# A nanobody against a GreA/GreB elongation factor, one change at a time

A phenylalanine on a beta strand is the landmark of this binding site, with a tryptophan, a methionine and an acidic loop for company. It belongs to our target, a GreA/GreB family elongation factor from Verrucomicrobiaceae. Every structure and binding effect here is computed, and none has been tested experimentally.

The target sequence: MNSPLLSEADLARLESIHDLTSPPPQPSHEQRLALAGYLAFAAATDDPSSLDLRVGFGDEVILLSPSDATDDFRLRIVMPHEADPAEGRISVLAPVSLAVLGHEKGRVVSWQANGAMRQMRIAEVRKQREASLAPLSS

The starting nanobody: QVQLVESGGGLVQAGGSLRLSCAASGIILSKYDVAWYRQDPGKQRALVARINKDGSTDYDDSVKGRFTISRDNAKNTVHLQMNSLKPEDTAVYYCNAIVSPVGIDYWGQGTQVTVSS

Here is the predicted structure of the unmutated complex.
């Protein structure tokens, strides 16, 4: 299945951002359209075993370039107000985040950045312990 | 909100000097690779100088020995000291802060540098 699969909690996080009920920064118009497009195809589950290999909020993700072994990147997808890209905490509104969120380890993903199409493989997904995820405030 | 604001551009005679500044709000520049790009009309932006978060620097060959990129972490700024300016240095100069390789970056609005003969 090529559709992203989310926990119910992660889906609620995305909906709060789309509905403008989460803390700022609010999505730009372009970001809100991209998020709406993502939500149109995303599925949700309450079964945690279905998510063992899928990227969720707060999980540590290692991306590897399929063409350049020196290009790797470690990230965690976070709410926009929690973002610190220099520390690897990447807003869910970033194109790379929407490309990987809800997808399985092993998948090759693509996104546009800086006028170019970027491509990487989801090489590792290390599930965050649930005690470190805060409930949605909105 | 992240914002990069360039300053220090203007008109200068050949052989003169300018110091460009890039001030950031909403991010800590020392955690980013920071670069100056130039854009000539009708052309793609071209790298002029970069200072990596580890402090290493890279320069385009055309500016080596004349331009120096530096950080001032206390003021959250990056500077481009431009010496021995030539008319060929005339361009709009942009500040860029980036997280490689995923390509998350921020740009300033640009500042015009004009070098008269």
């Amino acid at each position: 299945m090529n559709s992203p699969l989310l926990s119910e909690a992660d889906l609620a996080r995305l909906e709060s951002i789309h509905d403008l009920t989460s803390p700022p920064p609010q999505p730009s118009h372009e970001q809100r359209l991209a998020l709406a497009g993502y939500l149109a195809f995303a599925a949700a589950t309450d079964d945690p075993s279905s998510l063992d290999l899928r990227v969720g909020f707060g999980d540590e993700v290692i991306l590897l370039s399929p063409s350049d072994a020196t290009d790797d990147f470690r990230l965690r997808i976070v709410m926009p107000h929690e973002a610190d890209p220099a520390e690897g905490r990447i807003s869910v509104l970033a194109p790379v985040s929407l490309a990987v969120l809800g997808h399985e380890k092993g998948r090759v993903v693509s996104w546009q950045a800086n006028g170019a199409m970027r491509q990487m493989r989801i090489a590792e997904v290390r599930k965050q312990r649930e005690a470190s995820l805060a409930p949605l405030s909105s | 909100q992240v914002q990069l604001v360039e300053s220090g551009g203007g008109l200068v005679q050949a052989g003169g000097s300018l110091r460009l500044s890039c001030a950031a709000s909403g991010i800590i520049l020392s955690k980013y690779d920071v670069a100056w790009y130039r854009q000539d009309p009708g052309k793609q932006r071209a790298l002029v100088a970069r200072i990596n978060k580890d402090g290493s620097t890279d320069y385009d060959d055309s500016v080596k020995g004349r331009f120096t990129i530096s950080r001032d972490n206390a003021k959250n700024t990056v500077h481009l000291q431009m010496n021995s300016l030539k008319p060929e240095d005339t361009a709009v100069y942009y500040c860029n802060a980036i997280v490689s390789p995923v390509g998350i970056d921020y740009w300033g609005q640009g500042t015009q540098v004009t070098v008269s003969s």

Numbering runs sequentially along each chain and follows no antibody scheme. The landmark is target F73, which the nanobody meets with V99, P101 and V102 of CDR3, its third binding loop. Binder I104 lies against target P85 and I90, while K31 and Y32 in CDR1 reach the target loop carrying A86 and E87. Each step makes a change to the baseline, meaning the best design so far.

## Step 1: Y32T

Binder Y32 rests against target A86. Once it becomes threonine, the nanobody is predicted to bind more loosely. The variant has no reliable modeled position on the target, so the reason is an inference: threonine may be too short to cover the alanine as the ring does.

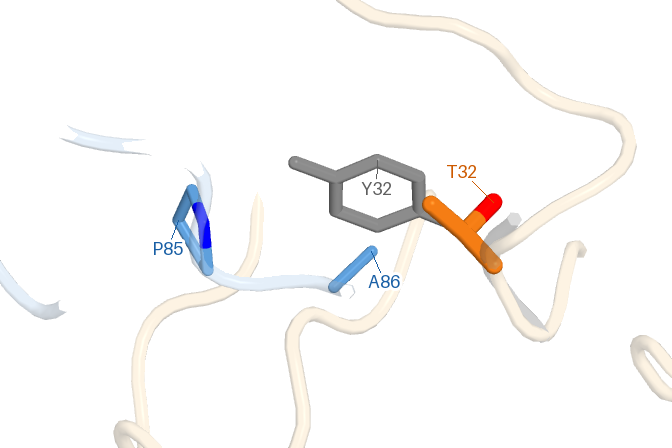
Y32T laid onto the baseline pose near target P85 and A86, with the old side chain gray, the new one orange and target residues blue. Here and below, any dashes link polar atoms that lie close in one sampled model; the text counts only contacts that most of the models share.

## Step 2: P101M

Methionine replaces binder P101, which sits among target D71, D72, F73 and M120. The predicted call is reduced binding, with the docking left uncertain. Methionine is nonpolar too, but it lacks the ring that restricts proline's backbone, and CDR3 may depend on that restraint.

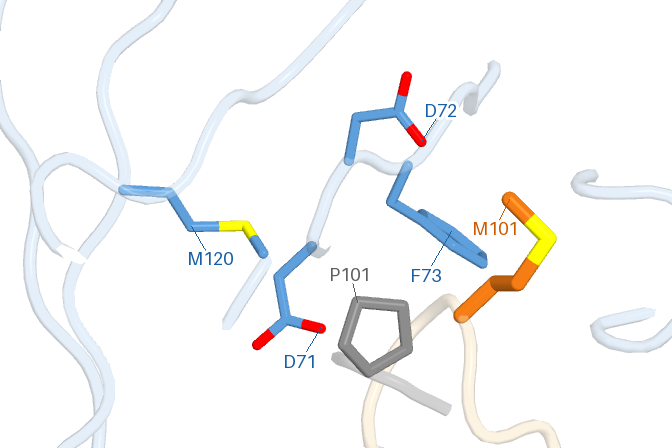
P101M overlaid on the baseline pose beside target D71, D72, F73 and M120.

## Step 3: P101D

The same proline, next to target F73, now becomes aspartate. Modeled binding worsens, and no convincing arrangement emerges. Besides losing the ring, the loop would bring a negative charge toward target D71 and D72, which probably repel it.

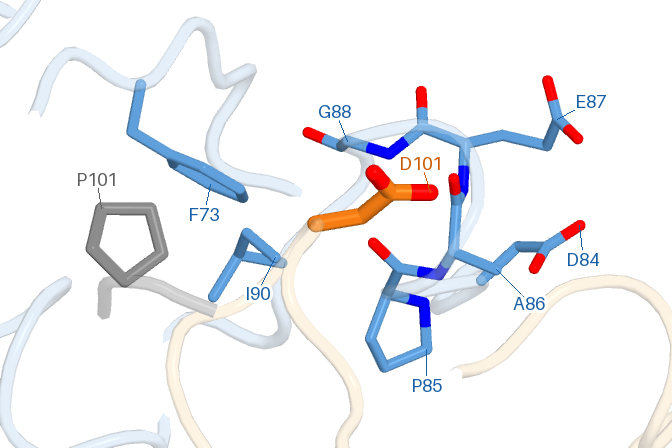
P101D placed on the baseline pose, with target F73, the D84 to G88 stretch and I90.

## Step 4: K31H

In CDR1, K31 touches target A86 and forms a salt bridge with E87. With histidine here, the complex is expected to be less stable, and its geometry is unresolved. Histidine is shorter than lysine and mostly uncharged at neutral pH, so it is likely a poor partner for the glutamate.

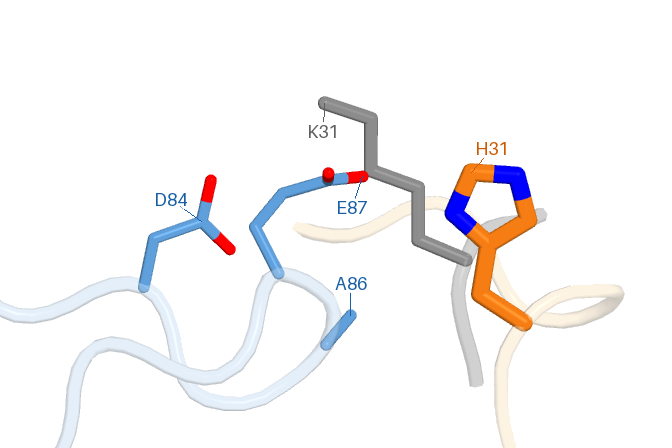
K31H with target D84, A86 and E87.

## Step 5: V99D

Binder V99 nestles against target F73 and P85. Once aspartate takes its place, the predicted grip loosens, and the new contacts cannot be read with confidence. Burying a charge against two nonpolar rings would mean stripping away its water with little in return, a plausible cause.

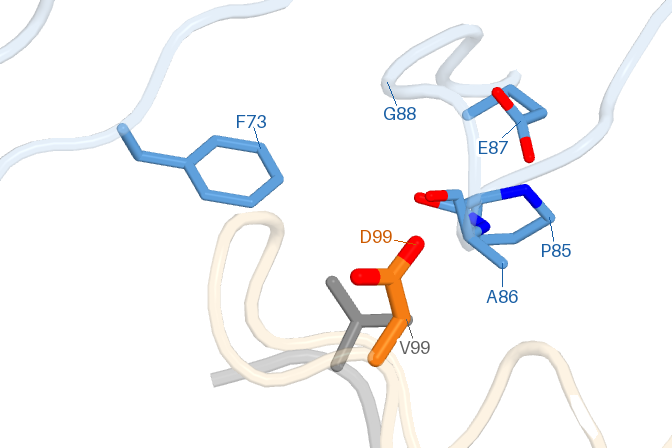
V99D set on the baseline pose near target F73 and P85 to G88.

## Step 6: Y32R

Back at the binder tyrosine that covers target A86, the change is to arginine. The prediction is weaker binding, without a dependable pose. Arginine has length and a charge that might suit this acidic loop, yet like threonine it falls short, suggesting that the aromatic ring matters.

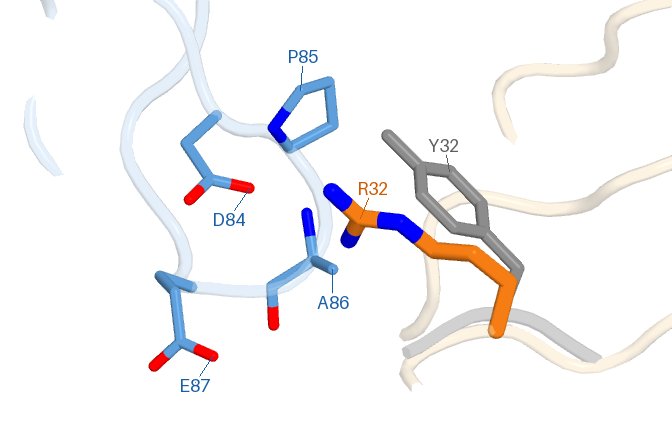
Y32R laid onto the baseline pose beside target D84, P85, A86 and E87.

## Step 7: I104T

Threonine replaces binder I104, which leans on target P85 and I90. Computed binding worsens, and the nanobody's placement becomes doubtful. The side chain is now both smaller and more polar, and this step alone cannot say which difference is responsible.

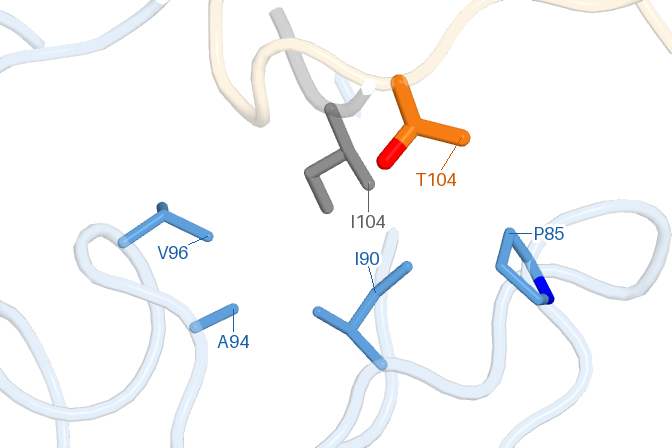
I104T with target P85, I90, A94 and V96.

## Step 8: P101K

Binder P101 touches the acidic target residues D71 and D72 as well as F73 and M120. Assuming it becomes lysine, the complex is predicted to be less stable. No trustworthy pose shows a salt bridge, and any attraction to the aspartates apparently fails to repay the loss of proline's shape.

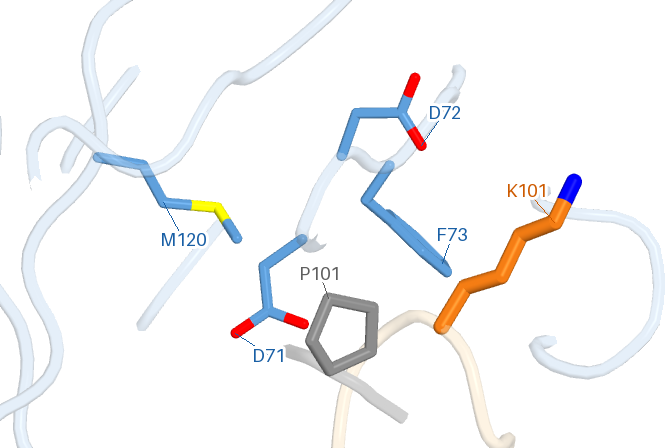
P101K superimposed on the baseline pose with target D71, D72, F73 and M120.

## Step 9: V99Y

This change puts tyrosine where binder V99 meets target F73 and P85. With it in place, the nanobody is expected to hold on more loosely, and where it sits is unclear. The ring may simply be too large. Taken with V99D, this points to a spot suited to a compact, nonpolar side chain.

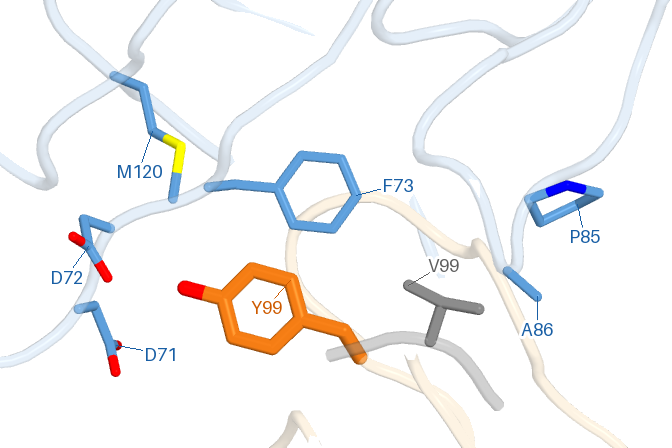
V99Y among target D71, D72, F73, P85, A86 and M120.

## Step 10: P101F

Next, phenylalanine replaces the binder proline lying against target F73 and M120. The computed verdict is reduced binding, with no well-defined complex. An aromatic ring could suit those neighbors chemically, so the likely trouble is its bulk or the freer backbone.

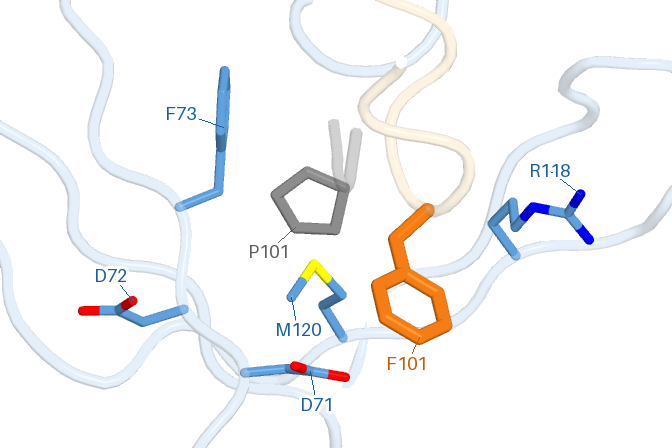
P101F with target D71, D72, F73, R118 and M120.

## Step 11: I104V

Binder I104, in contact with target P85 and I90, is shortened by one carbon to valine. Predicted binding improves, and I104V joins the baseline.

V104 touches the same target residues, so the contacts alone do not explain the gain, though the smaller group may fit more comfortably. The comparison with step 7 is more telling. Valine and threonine are nearly the same shape, which suggests that threonine's polar hydroxyl was the problem on this hydrophobic patch.

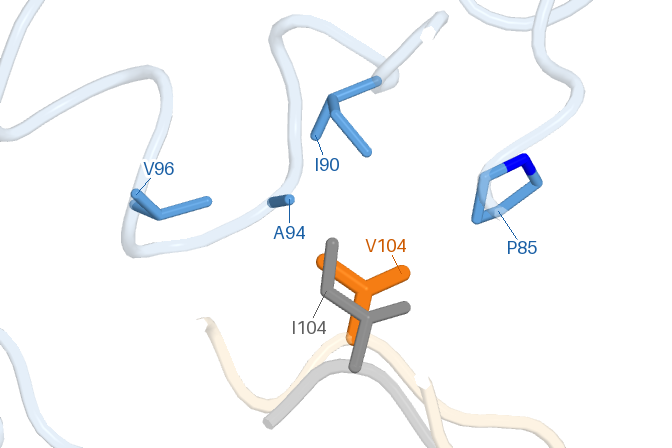
I104V with target P85, I90, A94 and V96.

## Step 12: Y106N

In the new baseline, Y106 of CDR3 lies against target P85. If the binder acquires asparagine here, the modeled complex is far less stable and has no clear orientation. Aromatic rings often stack well on proline, and a small polar amide probably cannot supply that surface.

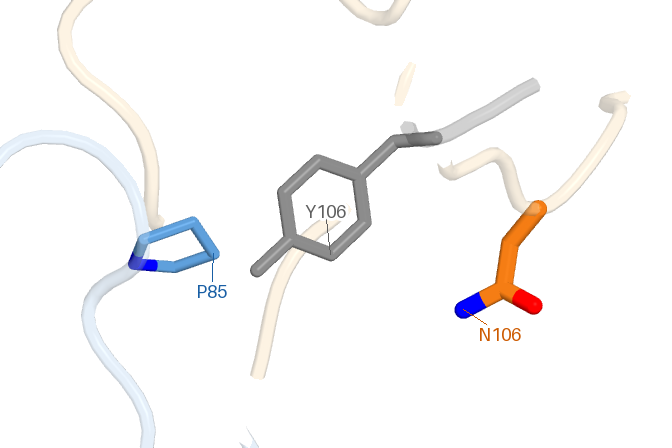
Y106N laid onto the baseline pose next to target P85.

## Step 13: Y32T

The change from step 1 returns, now alongside V104, with binder Y32 still resting on target A86. Once threonine is in, the nanobody is predicted to bind far more loosely, again without a credible pose. The gain in CDR3 does not appear to make the CDR1 ring dispensable.

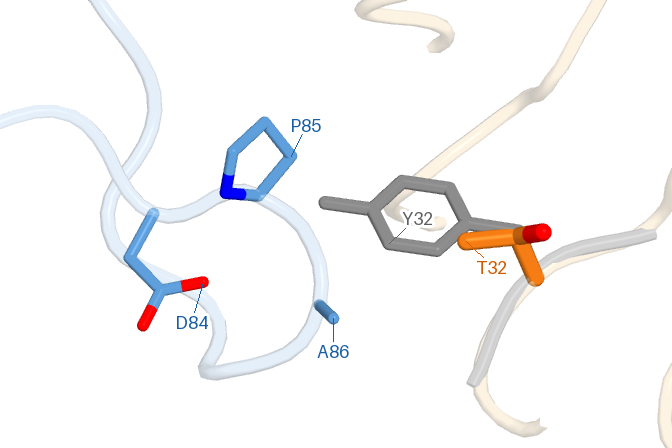
Y32T overlaid on the baseline pose near target D84, P85 and A86.

## Step 14: S100Q

Binder S100 only grazes target F73, and this step turns it into glutamine. The predicted call is stronger binding, so the baseline now carries S100Q+I104V.

Q100 makes a hydrogen bond to target R118. Glutamine reaches farther than serine, and its amide oxygen can accept a hydrogen bond from arginine. The gain probably comes from giving a lightly used position a partner while its neighbors keep their hold on F73.

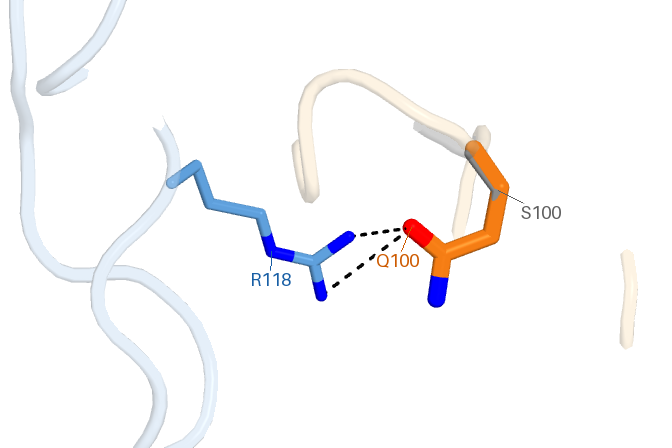
S100Q with target R118.

## Step 15: P101L

Leucine replaces binder P101, which in this baseline touches target D71, F73 and M120 and makes a backbone hydrogen bond to R118. Modeled binding worsens sharply, and the variant cannot be placed reliably. As with methionine and phenylalanine, hydrophobicity seems no substitute for proline's geometry, which may also help aim the backbone at R118.

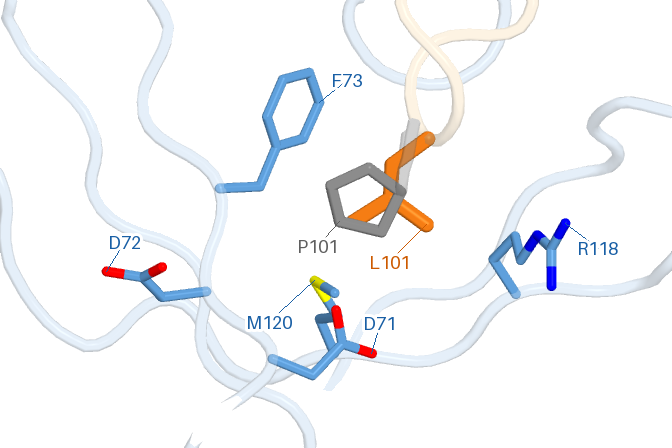
P101L with target D71, D72, F73, R118 and M120.

## Step 16: Q100P

Binder Q100 is hydrogen-bonded to target R118. Assuming proline replaces it, the complex is expected to be much less stable, and its arrangement is uncertain. Proline has no side-chain group to make that bond, and a second rigid residue directly before P101 may distort the loop.

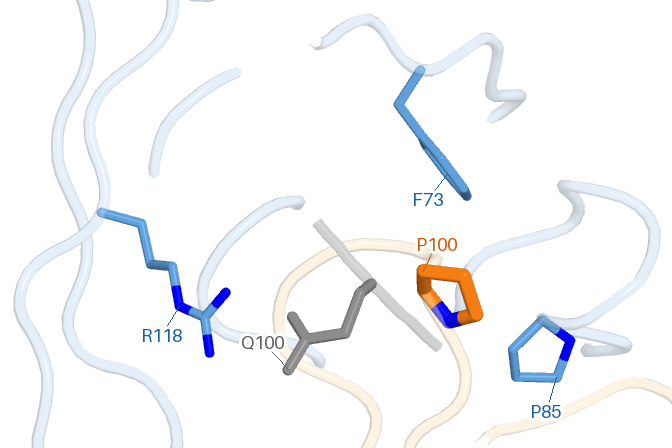
Q100P set on the baseline pose with target F73, P85 and R118.

## The resulting design

The best design overall is S100Q+I104V. It is predicted to bind far better than the starting nanobody, though confidence in its modeled interface is only moderate.

Its sequence: QVQLVESGGGLVQAGGSLRLSCAASGIILSKYDVAWYRQDPGKQRALVARINKDGSTDYDDSVKGRFTISRDNAKNTVHLQMNSLKPEDTAVYYCNAIVQPVGVDYWGQGTQVTVSS

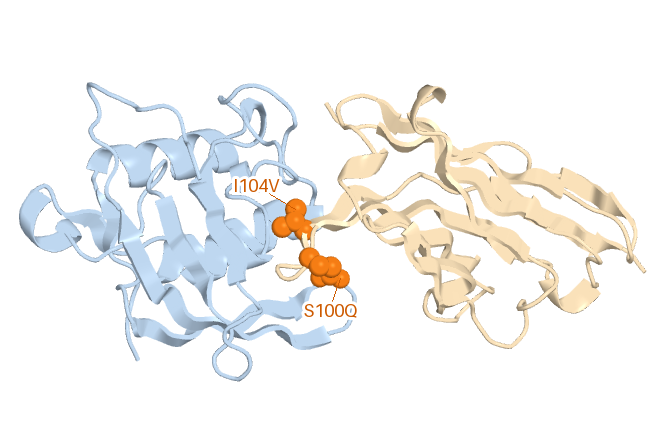
The whole final complex, with the target pale blue, the binder pale orange and the S100Q+I104V side chains as orange spheres.

## What this target wants from a binder

The predictions favor a CDR3 that brings compact, nonpolar side chains to target F73, P85 and I90. That means valine at binder positions 99 and 104, and proline at 101, where acidic, basic, aromatic and flexible hydrophobic replacements all fare worse. Binder V102 contacts target F73, V96 and W111 and makes a backbone hydrogen bond to W111, while binder I98 and D105 meet target N114. No step varies those positions, so their preferences remain open.

Around this core, the models favor polar residues long enough to reach a partner: binder Q100 for target R118, and binder K31 for target E87. They also favor keeping aromatic rings on the target loop, with binder Y106 against P85 and binder Y32 against A86, whose backbone it also hydrogen-bonds in the final model.

The changes to avoid, by these predictions, are charge or bulk at binder position 99, a polar group at 104, proline at 100, and the loss of K31, P101 or either of those tyrosines.